# Mutating a nanobody against a DUF4258 protein

The target was a DUF4258 domain-containing protein from Alphaproteobacteria.

Target sequence: MKIVYGSHALDTLTERGIERAWVERTLAAPESVEPDPVHPDRMRAFRTVPERDGRVLRVVYVPIPGGARVVTMFLDRGRRRKA

Starting nanobody, numbered sequentially along its chain: EVQLVESGGGLVQAGGSLRLFCAASGFTRPVLFDAWLRQAPGKRREWVADISARGITYYADSVKDRFTISRDNAKNTVSLQMNSLKPEDTAIYFCARATIISYNPPSNQVTVYLYWGQGTQVTVSS

Co-folded model of the target and the binder:
């Protein structure tokens, strides 16, 4: 699986104290995935992060052949959104 | 050529134990982390455990206190000790390794590749 980080994504990791391994876990084994409602070329992957008290990490990415290009990511305070 | 080869899978009764091994070869770049994933038929792939280059471990809640990930740098192997096995642990188990494969200064991009092998089957009978 190929995972690409541009400078914006790398800066966001540092600014928000998010480990790259958490993003990679989320992309490799998401708990849920949905289309981005604003940007049609993007997807959202969600996974709880036990290192952060089970907060849900949201990873916004563009699908690419064999992987993903990471756009941004967030730690939400709540539980994973229900369908 | 980089390669990850899993072994140690098999059939075991509930409450039993297995130890999985992952042999890594051909890697020339620094290891970011090693991991174990699993996938049961018709289910999503599950992240089971990982171990960072510094030896910091993570476990999924479903396996915490039953499974132990470890690395042997001298043998270039990663193992998963699985105790108190349950039928729900039945899956194909994959070893994975993450490395940085490129850094492109003009585009200021980092590319990570998550490699994994073909997997080893674990079947837990009740």
């Amino acid at each position: 699986m190929k995972i690409v980080y541009g400078s914006h994504a790398l800066d966001t990791l540092t600014e928000r104290g998010i480990e790259r391994a958490w993003v990679e876990r989320t992309l490799a084994a998401p708990e849920s995935v949905e289309p981005d409602p604003v940007h049609p070329d993007r997807m959202r992957a969600f996974r709880t992060v036990p290192e952060r008290d089970g907060r849900v990490l949201r990873v916004v990415y563009v699908p690419i052949p064999g992987g993903a290009r990471v756009v941004t990511m967030f730690l939400d305070r709540g539980r994973r959104r229900k369908a | 050529e980089v390669q990850l080869v899993e072994s140690g899978g098999g059939l075991v009764q509930a409450g039993g134990s297995l130890r999985l091994f992952c042999a890594a070869s051909g890697f020339t770049r620094p290891v970011l982390f090693d991991a174990w994933l699993r996938q049961a038929p018709g289910k999503r792939r599950e992240w089971v455990a990982d171990i960072s280059a510094r030896g910091i471990t993570y476990y999924a809640d479903s396996v915490k206190d039953r499974f132990t990930i470890s690395r042997d740098n001298a043998k270039n192997t990663v193992s998963l000790q699985m105790n108190s096995l349950k039928p729900e642990d039945t899956a194909i188990y994959f070893c994975a390794r993450a490395t940085i494969i490129s850094y492109n200064p003009p585009s200021n991009q980092v590319t990570v590749y998550l490699y994994w092998g073909q997997g080893t089957q674990v079947t837990v009978s009740s």

All structures and binding effects described here were predicted by computation, not measured in a laboratory.

The first trial gave the binder glutamate in place of Tyr58 in CDR2 and histidine in place of Asn108 in CDR3. It ranked far lower than the start. Tyr58 had rested against the target's Arg25, Pro50 and Glu51, while Asn108 had shared a backbone hydrogen bond with target Ser7. The variant could not be placed reliably, though an acid near Glu51 may have been unfavorable.

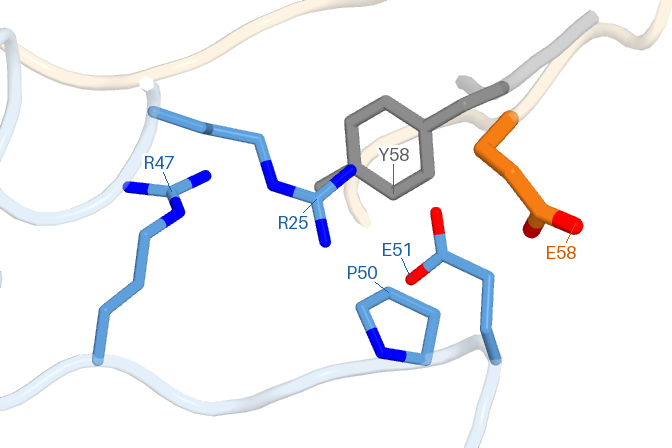
Glutamate (orange) in place of binder Tyr58 (gray), with target Arg25, Arg47, Pro50 and Glu51 in blue. Throughout, dashed lines are the polar contacts of just the one model drawn; a bond that most other predictions lack is treated as absent in the text.

Trial 2 put alanine in place of both Val112 and Tyr113 in CDR3 and was predicted to bind worse. Ala112 kept the backbone hydrogen bond to target Ile3 but lost valine's contacts with target Tyr5 and Glu24. Ala113 only grazed target Met1, where tyrosine had covered Met1 and Lys2. The methyl groups probably left too little surface buried.

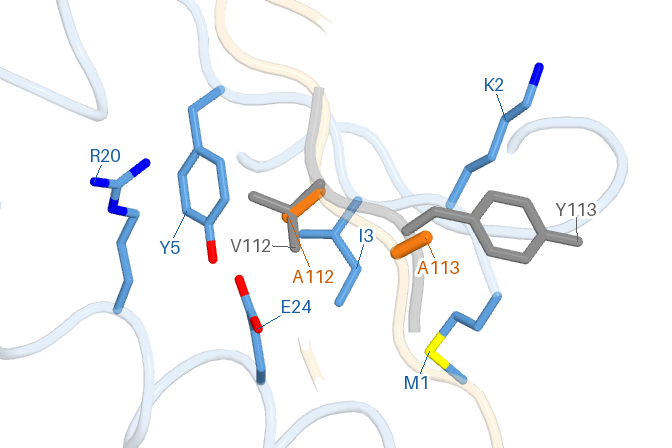
Alanines in place of binder Val112 and Tyr113, with target Met1, Lys2, Ile3, Tyr5 and Glu24.

Tyrosine in place of Phe33 in CDR1 and proline in place of Val110 in CDR3 made up trial 3, which was predicted to destabilize the complex severely. Phe33 had touched target Ala21 and Glu24, and Val110 had paired with the backbone of target Tyr5. No dependable structure emerged. Proline lacks an amide hydrogen and could have disrupted that pairing.

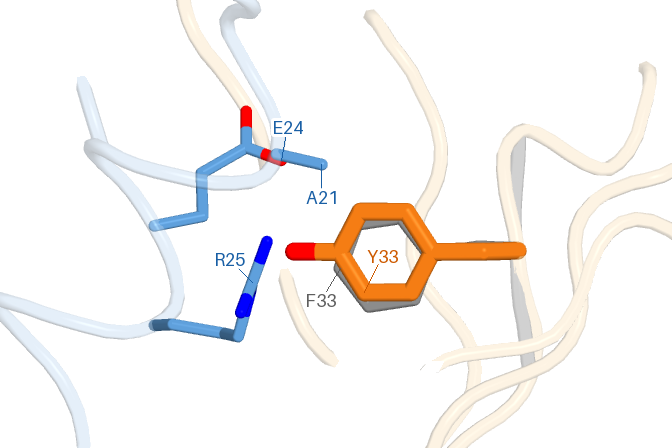
Tyrosine in place of binder Phe33, overlaid on the earlier pose with target Ala21, Glu24 and Arg25.

With arginine in place of Phe33 and glutamine in place of Asn108, trial 4 ranked far lower. The old residues had met the target at Ala21 and Glu24 and at Ser7, respectively. The variant's position was too uncertain to show what went wrong.

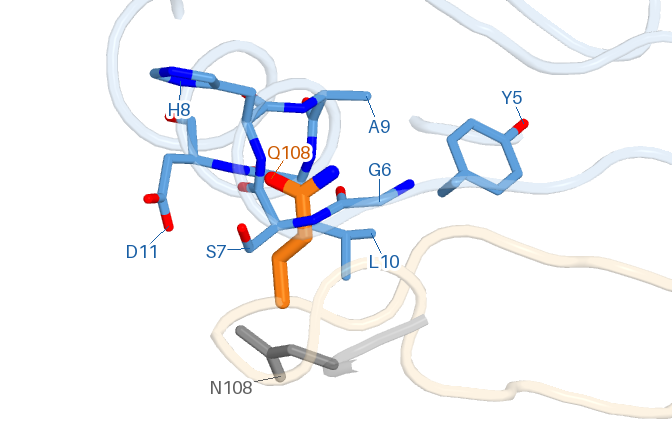
Glutamine in place of binder Asn108, overlaid on the earlier pose with target Tyr5 through Asp11.

Trial 5 placed two mutations in CDR3, threonine in place of Asn108 and tryptophan in place of Leu114. Predicted binding was much worse. The original residues had held opposite ends of a row of backbone hydrogen bonds, at target Ser7 and Met1. Changing both may have unsettled the row, but there was no trustworthy model to check.

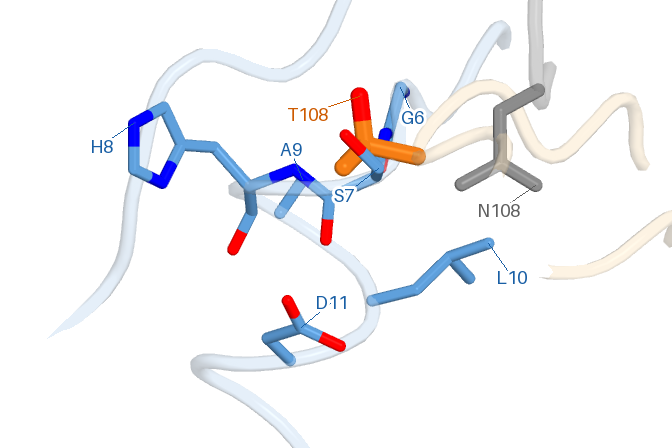
Threonine in place of binder Asn108, overlaid on the earlier pose with target Gly6 through Asp11.

Trial 6 used tyrosine in place of Asn108 and aspartate in place of Leu114, and ranked far below the start. It added bulk at one end of the same row and charge at the other. With no clear binding arrangement, the effects could not be separated.

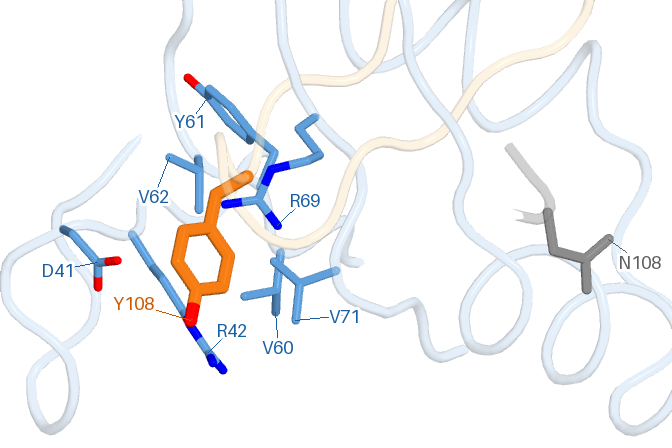
Tyrosine in place of binder Asn108, overlaid on the earlier pose with target Asp41, Arg42, Tyr61 and Arg69.

Histidine in place of Asn108 and tryptophan in place of Leu114, in trial 7, were predicted to destabilize the complex greatly. The binder again had no reliable placement, so the fate of its bonds to target Ser7 and Met1 was unknown.

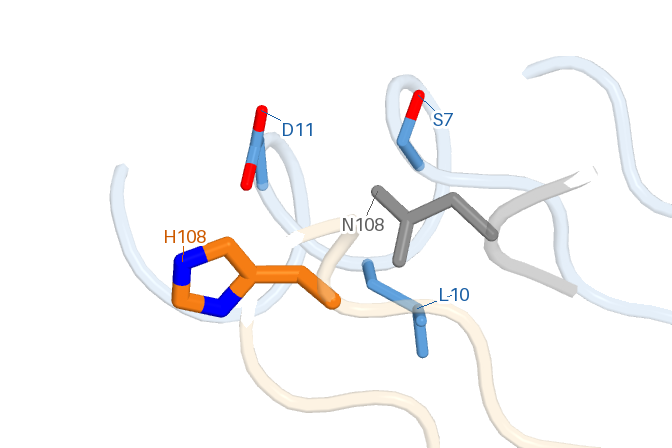
Histidine in place of binder Asn108, overlaid on the earlier pose with target Ser7, Leu10 and Asp11.

Trial 8 introduced lysine in place of Tyr58 and tyrosine in place of CDR3's Thr111. It ranked lower, and the binder sat differently. Lys58 formed a salt bridge with target Glu31 and a hydrogen bond to target Thr48, keeping only Pro50 of the old ring's partners. Tyr111 touched target Lys2 as threonine had. The new polar bonds apparently did not make up for the altered fit.

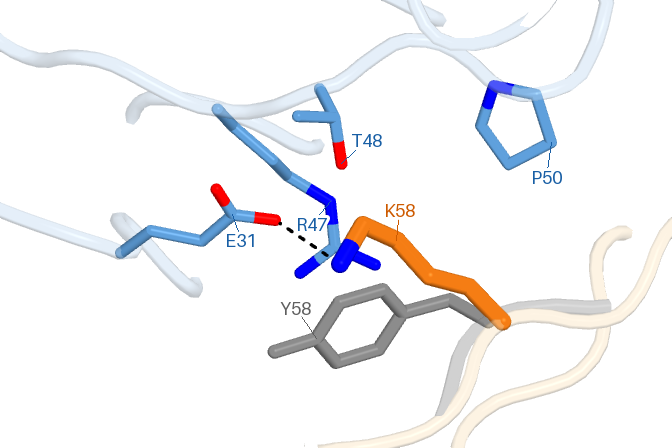
Lysine in place of binder Tyr58, with the old binder overlaid on the new pose beside target Glu31, Arg47, Thr48 and Pro50.

In trial 9, phenylalanine in place of Gln109 and isoleucine in place of Val112, both in CDR3, gave a design predicted to bind far worse. Phe109 still touched target Val4, but the backbone partner of binder position 112 switched from target Ile3 to Met1. The binder's framework Arg45 lost its hydrogen bond to target Ala28, and Tyr58 left target Arg25. This suggested that the interface had slipped.

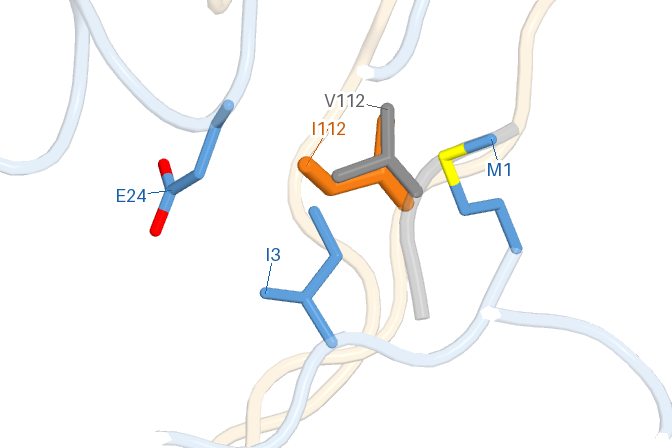
Isoleucine in place of binder Val112, with the old binder overlaid on the new pose beside target Met1, Ile3 and Glu24.

Trial 10 put glutamate in place of both Gln109 and Tyr113. It ranked higher and replaced the start as the best design so far. Glu109 traded contact with target Val4 for a salt bridge to target Arg69. Glu113 gave up target Met1 but stayed against Lys2, which binder Ile101 now also reached. Both acids lay beside positive side chains, so matching charge was a plausible reason for the gain.

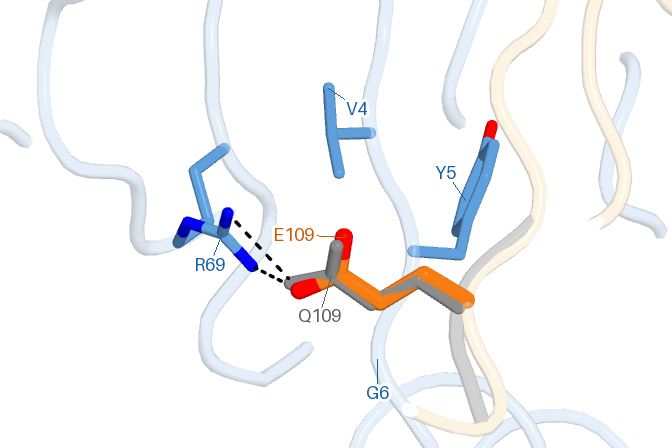
Glutamate in place of binder Gln109, with target Val4, Tyr5, Gly6 and Arg69.

Arginine in place of Phe33 and phenylalanine in place of Tyr58 followed in trial 11. The pair was predicted to stabilize the complex and was carried forward. Arg33 kept the contact with target Ala21 and added a salt bridge to target Glu24, suiting a side chain with a hydrocarbon stem and a charged tip. Phe58 held target Arg25, Pro50 and Glu51 without the hydroxyl, while framework Trp47 lost target Ala29. Neither mutation could be credited alone.

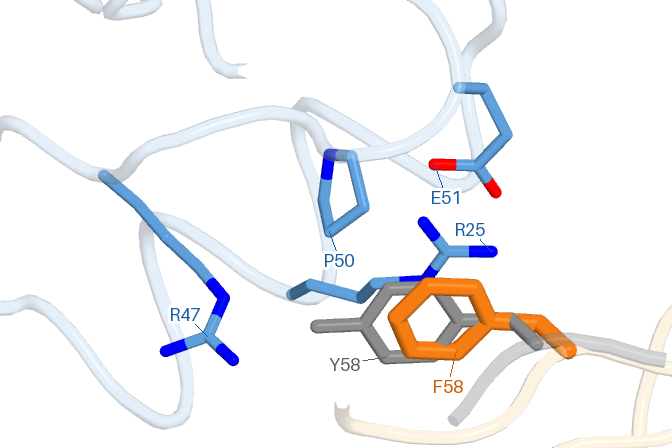
Phenylalanine in place of binder Tyr58, with target Arg25, Arg47, Pro50 and Glu51.

Trial 12, with phenylalanine in place of Arg33 and glycine in place of Asn108, ranked about level with the best design so far and was not kept. The salt bridge to target Glu24 and the backbone bond to target Ser7 both disappeared, while binder Trp47 regained target Ala29. Neither bond seemed indispensable in this setting.

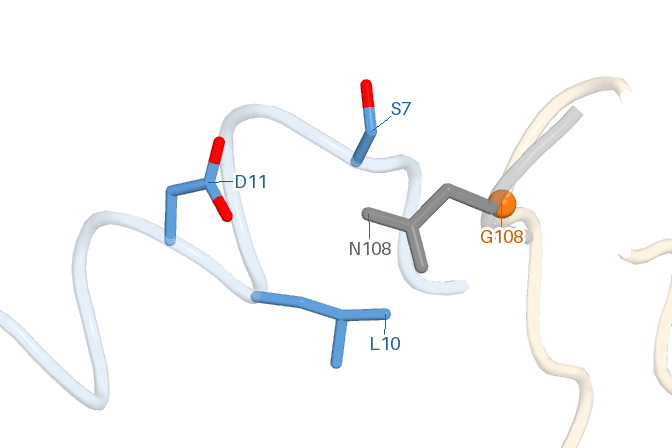
Glycine in place of binder Asn108, with target Ser7, Leu10 and Asp11.

Proline in place of Val110 and threonine in place of Val112 left trial 13 ranked far lower, with no credible structure. The valines had bonded to the backbone of target Tyr5 and Ile3. As in trial 3, proline may have broken this strand-like pairing, though the more polar threonine could have contributed.

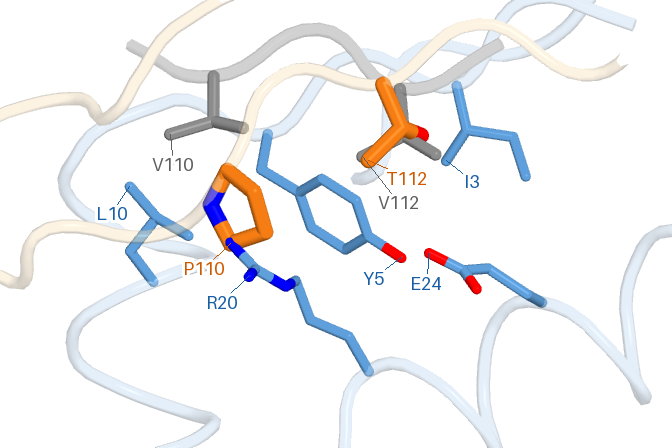
Proline in place of binder Val110 and threonine in place of Val112, overlaid on the earlier pose with target Ile3, Tyr5, Leu10 and Glu24.

Trial 14 changed CDR3 with threonine in place of Ile100 and leucine in place of Val110. It was predicted to bind better, and both mutations were kept. Leu110 preserved the backbone bond to target Tyr5 and spread its side-chain contacts from target Leu10 to Tyr5 and Arg20 as well. Ile100 had only brushed Arg20, and Thr100 made no lasting contact. Leucine's longer reach offered a likely explanation, although it was not tested alone.

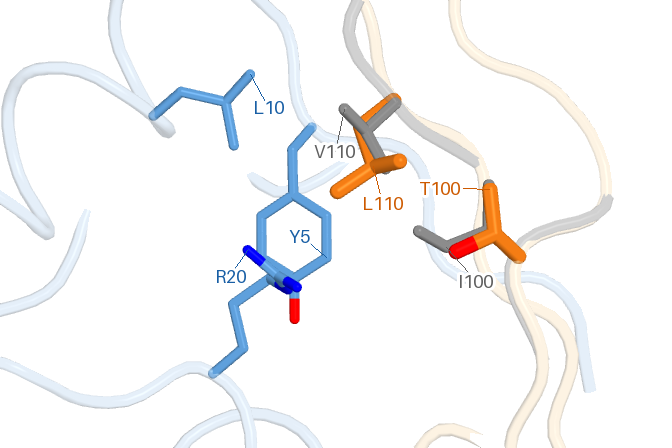
Leucine in place of binder Val110 and threonine in place of Ile100, with target Tyr5, Leu10 and Arg20.

In trial 15, alanine in place of Phe58 and phenylalanine in place of Glu109 left predicted binding about unchanged, and neither was adopted. Ala58 lost most of the ring's contact, and Phe109 lay against target Gly6 without the bridge to target Arg69. Framework contacts shifted, binder Val112 met target Glu24, and binder Glu113 bonded to the backbone of target Met1. These gains may have offset the losses.

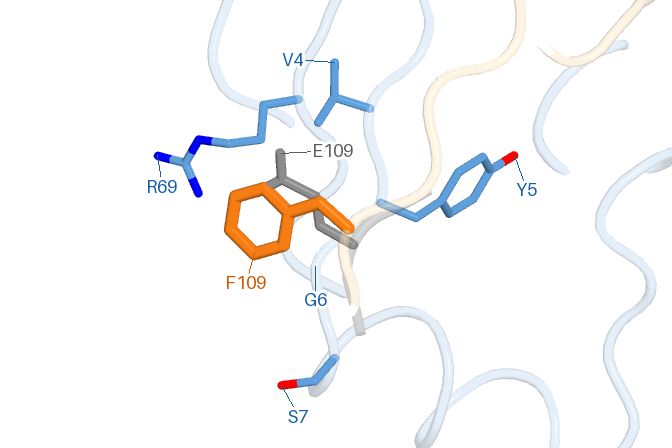
Phenylalanine in place of binder Glu109, with target Val4, Gly6 and Arg69.

Isoleucine in place of Leu110 and leucine in place of Val112, in trial 16, were predicted to destabilize the complex. Both backbone bonds survived. Ile110 kept target Leu10 but lost side-chain contact with Tyr5 and Arg20, whereas Leu112 gained contact with target Ile3, Tyr5 and Glu24. Isoleucine branches near the backbone, like valine, which may have cost reach that the gains at 112 could not repay.

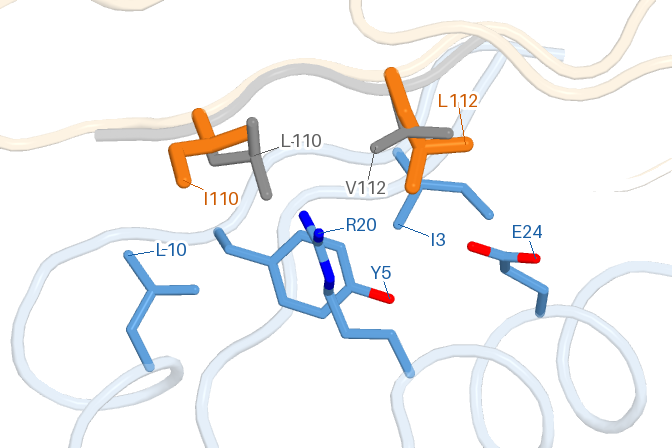
Isoleucine in place of binder Leu110 and leucine in place of Val112, with target Ile3, Tyr5, Leu10, Arg20 and Glu24.

Trial 17 combined aspartate in place of CDR3's Ile101 with tryptophan in place of Leu114. The ranking hardly moved, and the best design so far stood. Trp114 kept its backbone bond, lay against target Met1 and hydrogen-bonded to target Glu24. However, binder Arg33 lost its bridge to Glu24 and approached the like charge of target Arg25, and binder position 101 let go of target Lys2. The changes seemed to cancel.

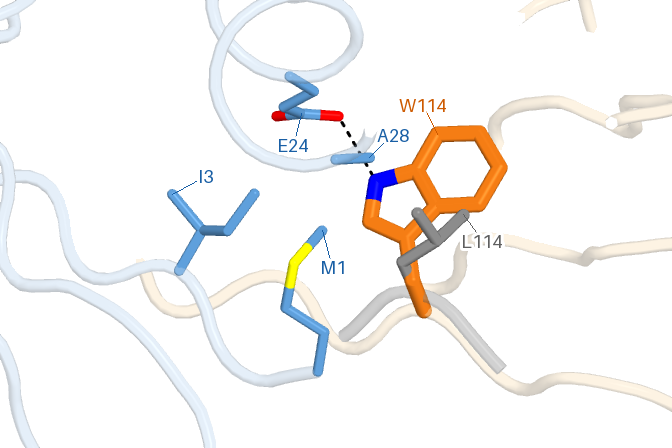
Tryptophan in place of binder Leu114, with target Met1, Ile3, Glu24 and Ala28.

With tryptophan in place of Asp50 in CDR2 and histidine in place of Asn108, trial 18 was predicted to bind far worse. His108 retained asparagine's contacts with target Ser7. Trp50 reached target Ala21 and Glu51 but forfeited the salt bridge to target Arg25. Binder Phe58 also lost Arg25, and Trp47 lost target Ala28. Replacing a small acid with a bulky ring probably disturbed this patch, although a cost from histidine could not be excluded.

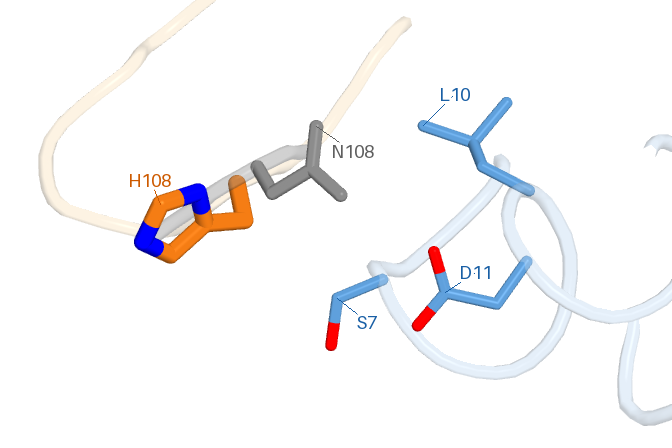
Histidine in place of binder Asn108, with target Ser7, Leu10 and Asp11.

Trial 19 put tyrosine in place of Phe58 and isoleucine in place of Val112. It ranked about the same and was not retained. Tyr58 matched phenylalanine's contacts, Ile112 added contact with target Ile3, Tyr5 and Glu24, and binder Ile101 lost target Lys2. Unlike in trial 9, Ile112 stayed paired with Ile3, suggesting that its effect depended on the surrounding sequence.

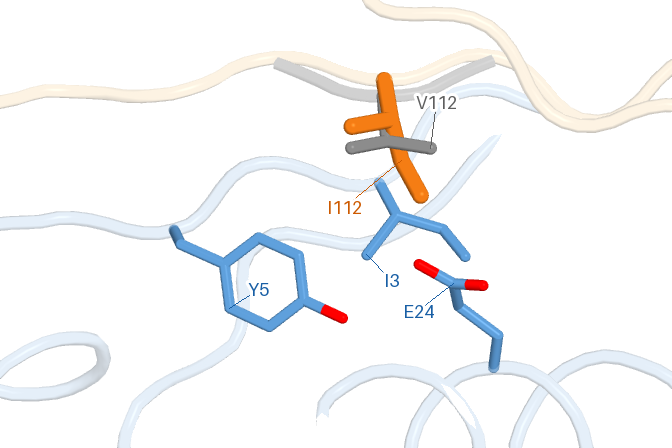
Isoleucine in place of binder Val112, with target Ile3, Tyr5 and Glu24.

The best design overall came from trial 14 and carried Arg33, Phe58, Thr100, Glu109, Leu110 and Glu113. It ranked far higher than the start, with a confidently predicted interface.

Final sequence: EVQLVESGGGLVQAGGSLRLFCAASGFTRPVLRDAWLRQAPGKRREWVADISARGITFYADSVKDRFTISRDNAKNTVSLQMNSLKPEDTAIYFCARATTISYNPPSNELTVELYWGQGTQVTVSS

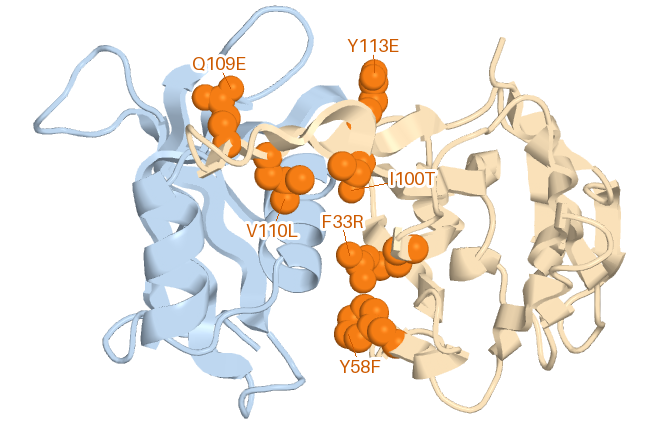
The final complex, with the target in pale blue, the binder in pale orange and the mutated side chains as orange spheres.

For this target, the predictions favored a CDR3 whose backbone at positions 108, 110, 112 and 114 paired with target Ser7, Tyr5, Ile3 and Met1. Along it, they favored leucine at 110, valine or sometimes isoleucine at 112, and glutamates at 109 and 113 facing target Arg69 and Lys2. On the target's helix, the preferred design paired binder Asp50 with Arg25 and binder Arg33 with Glu24, supported by framework Arg45 and Trp47 and an aromatic ring at 58. That ring and the bridges from 33 and 109 were each dispensable in some combination.

The predictions argued against proline at 110, bulk in place of Asp50, charged residues at 58, and trimming both 112 and 113 to alanine. Asn108 was safest left alone, since every replacement but glycine came with a large drop. All mutations were tried in pairs, so each of these single-position preferences remained an inference.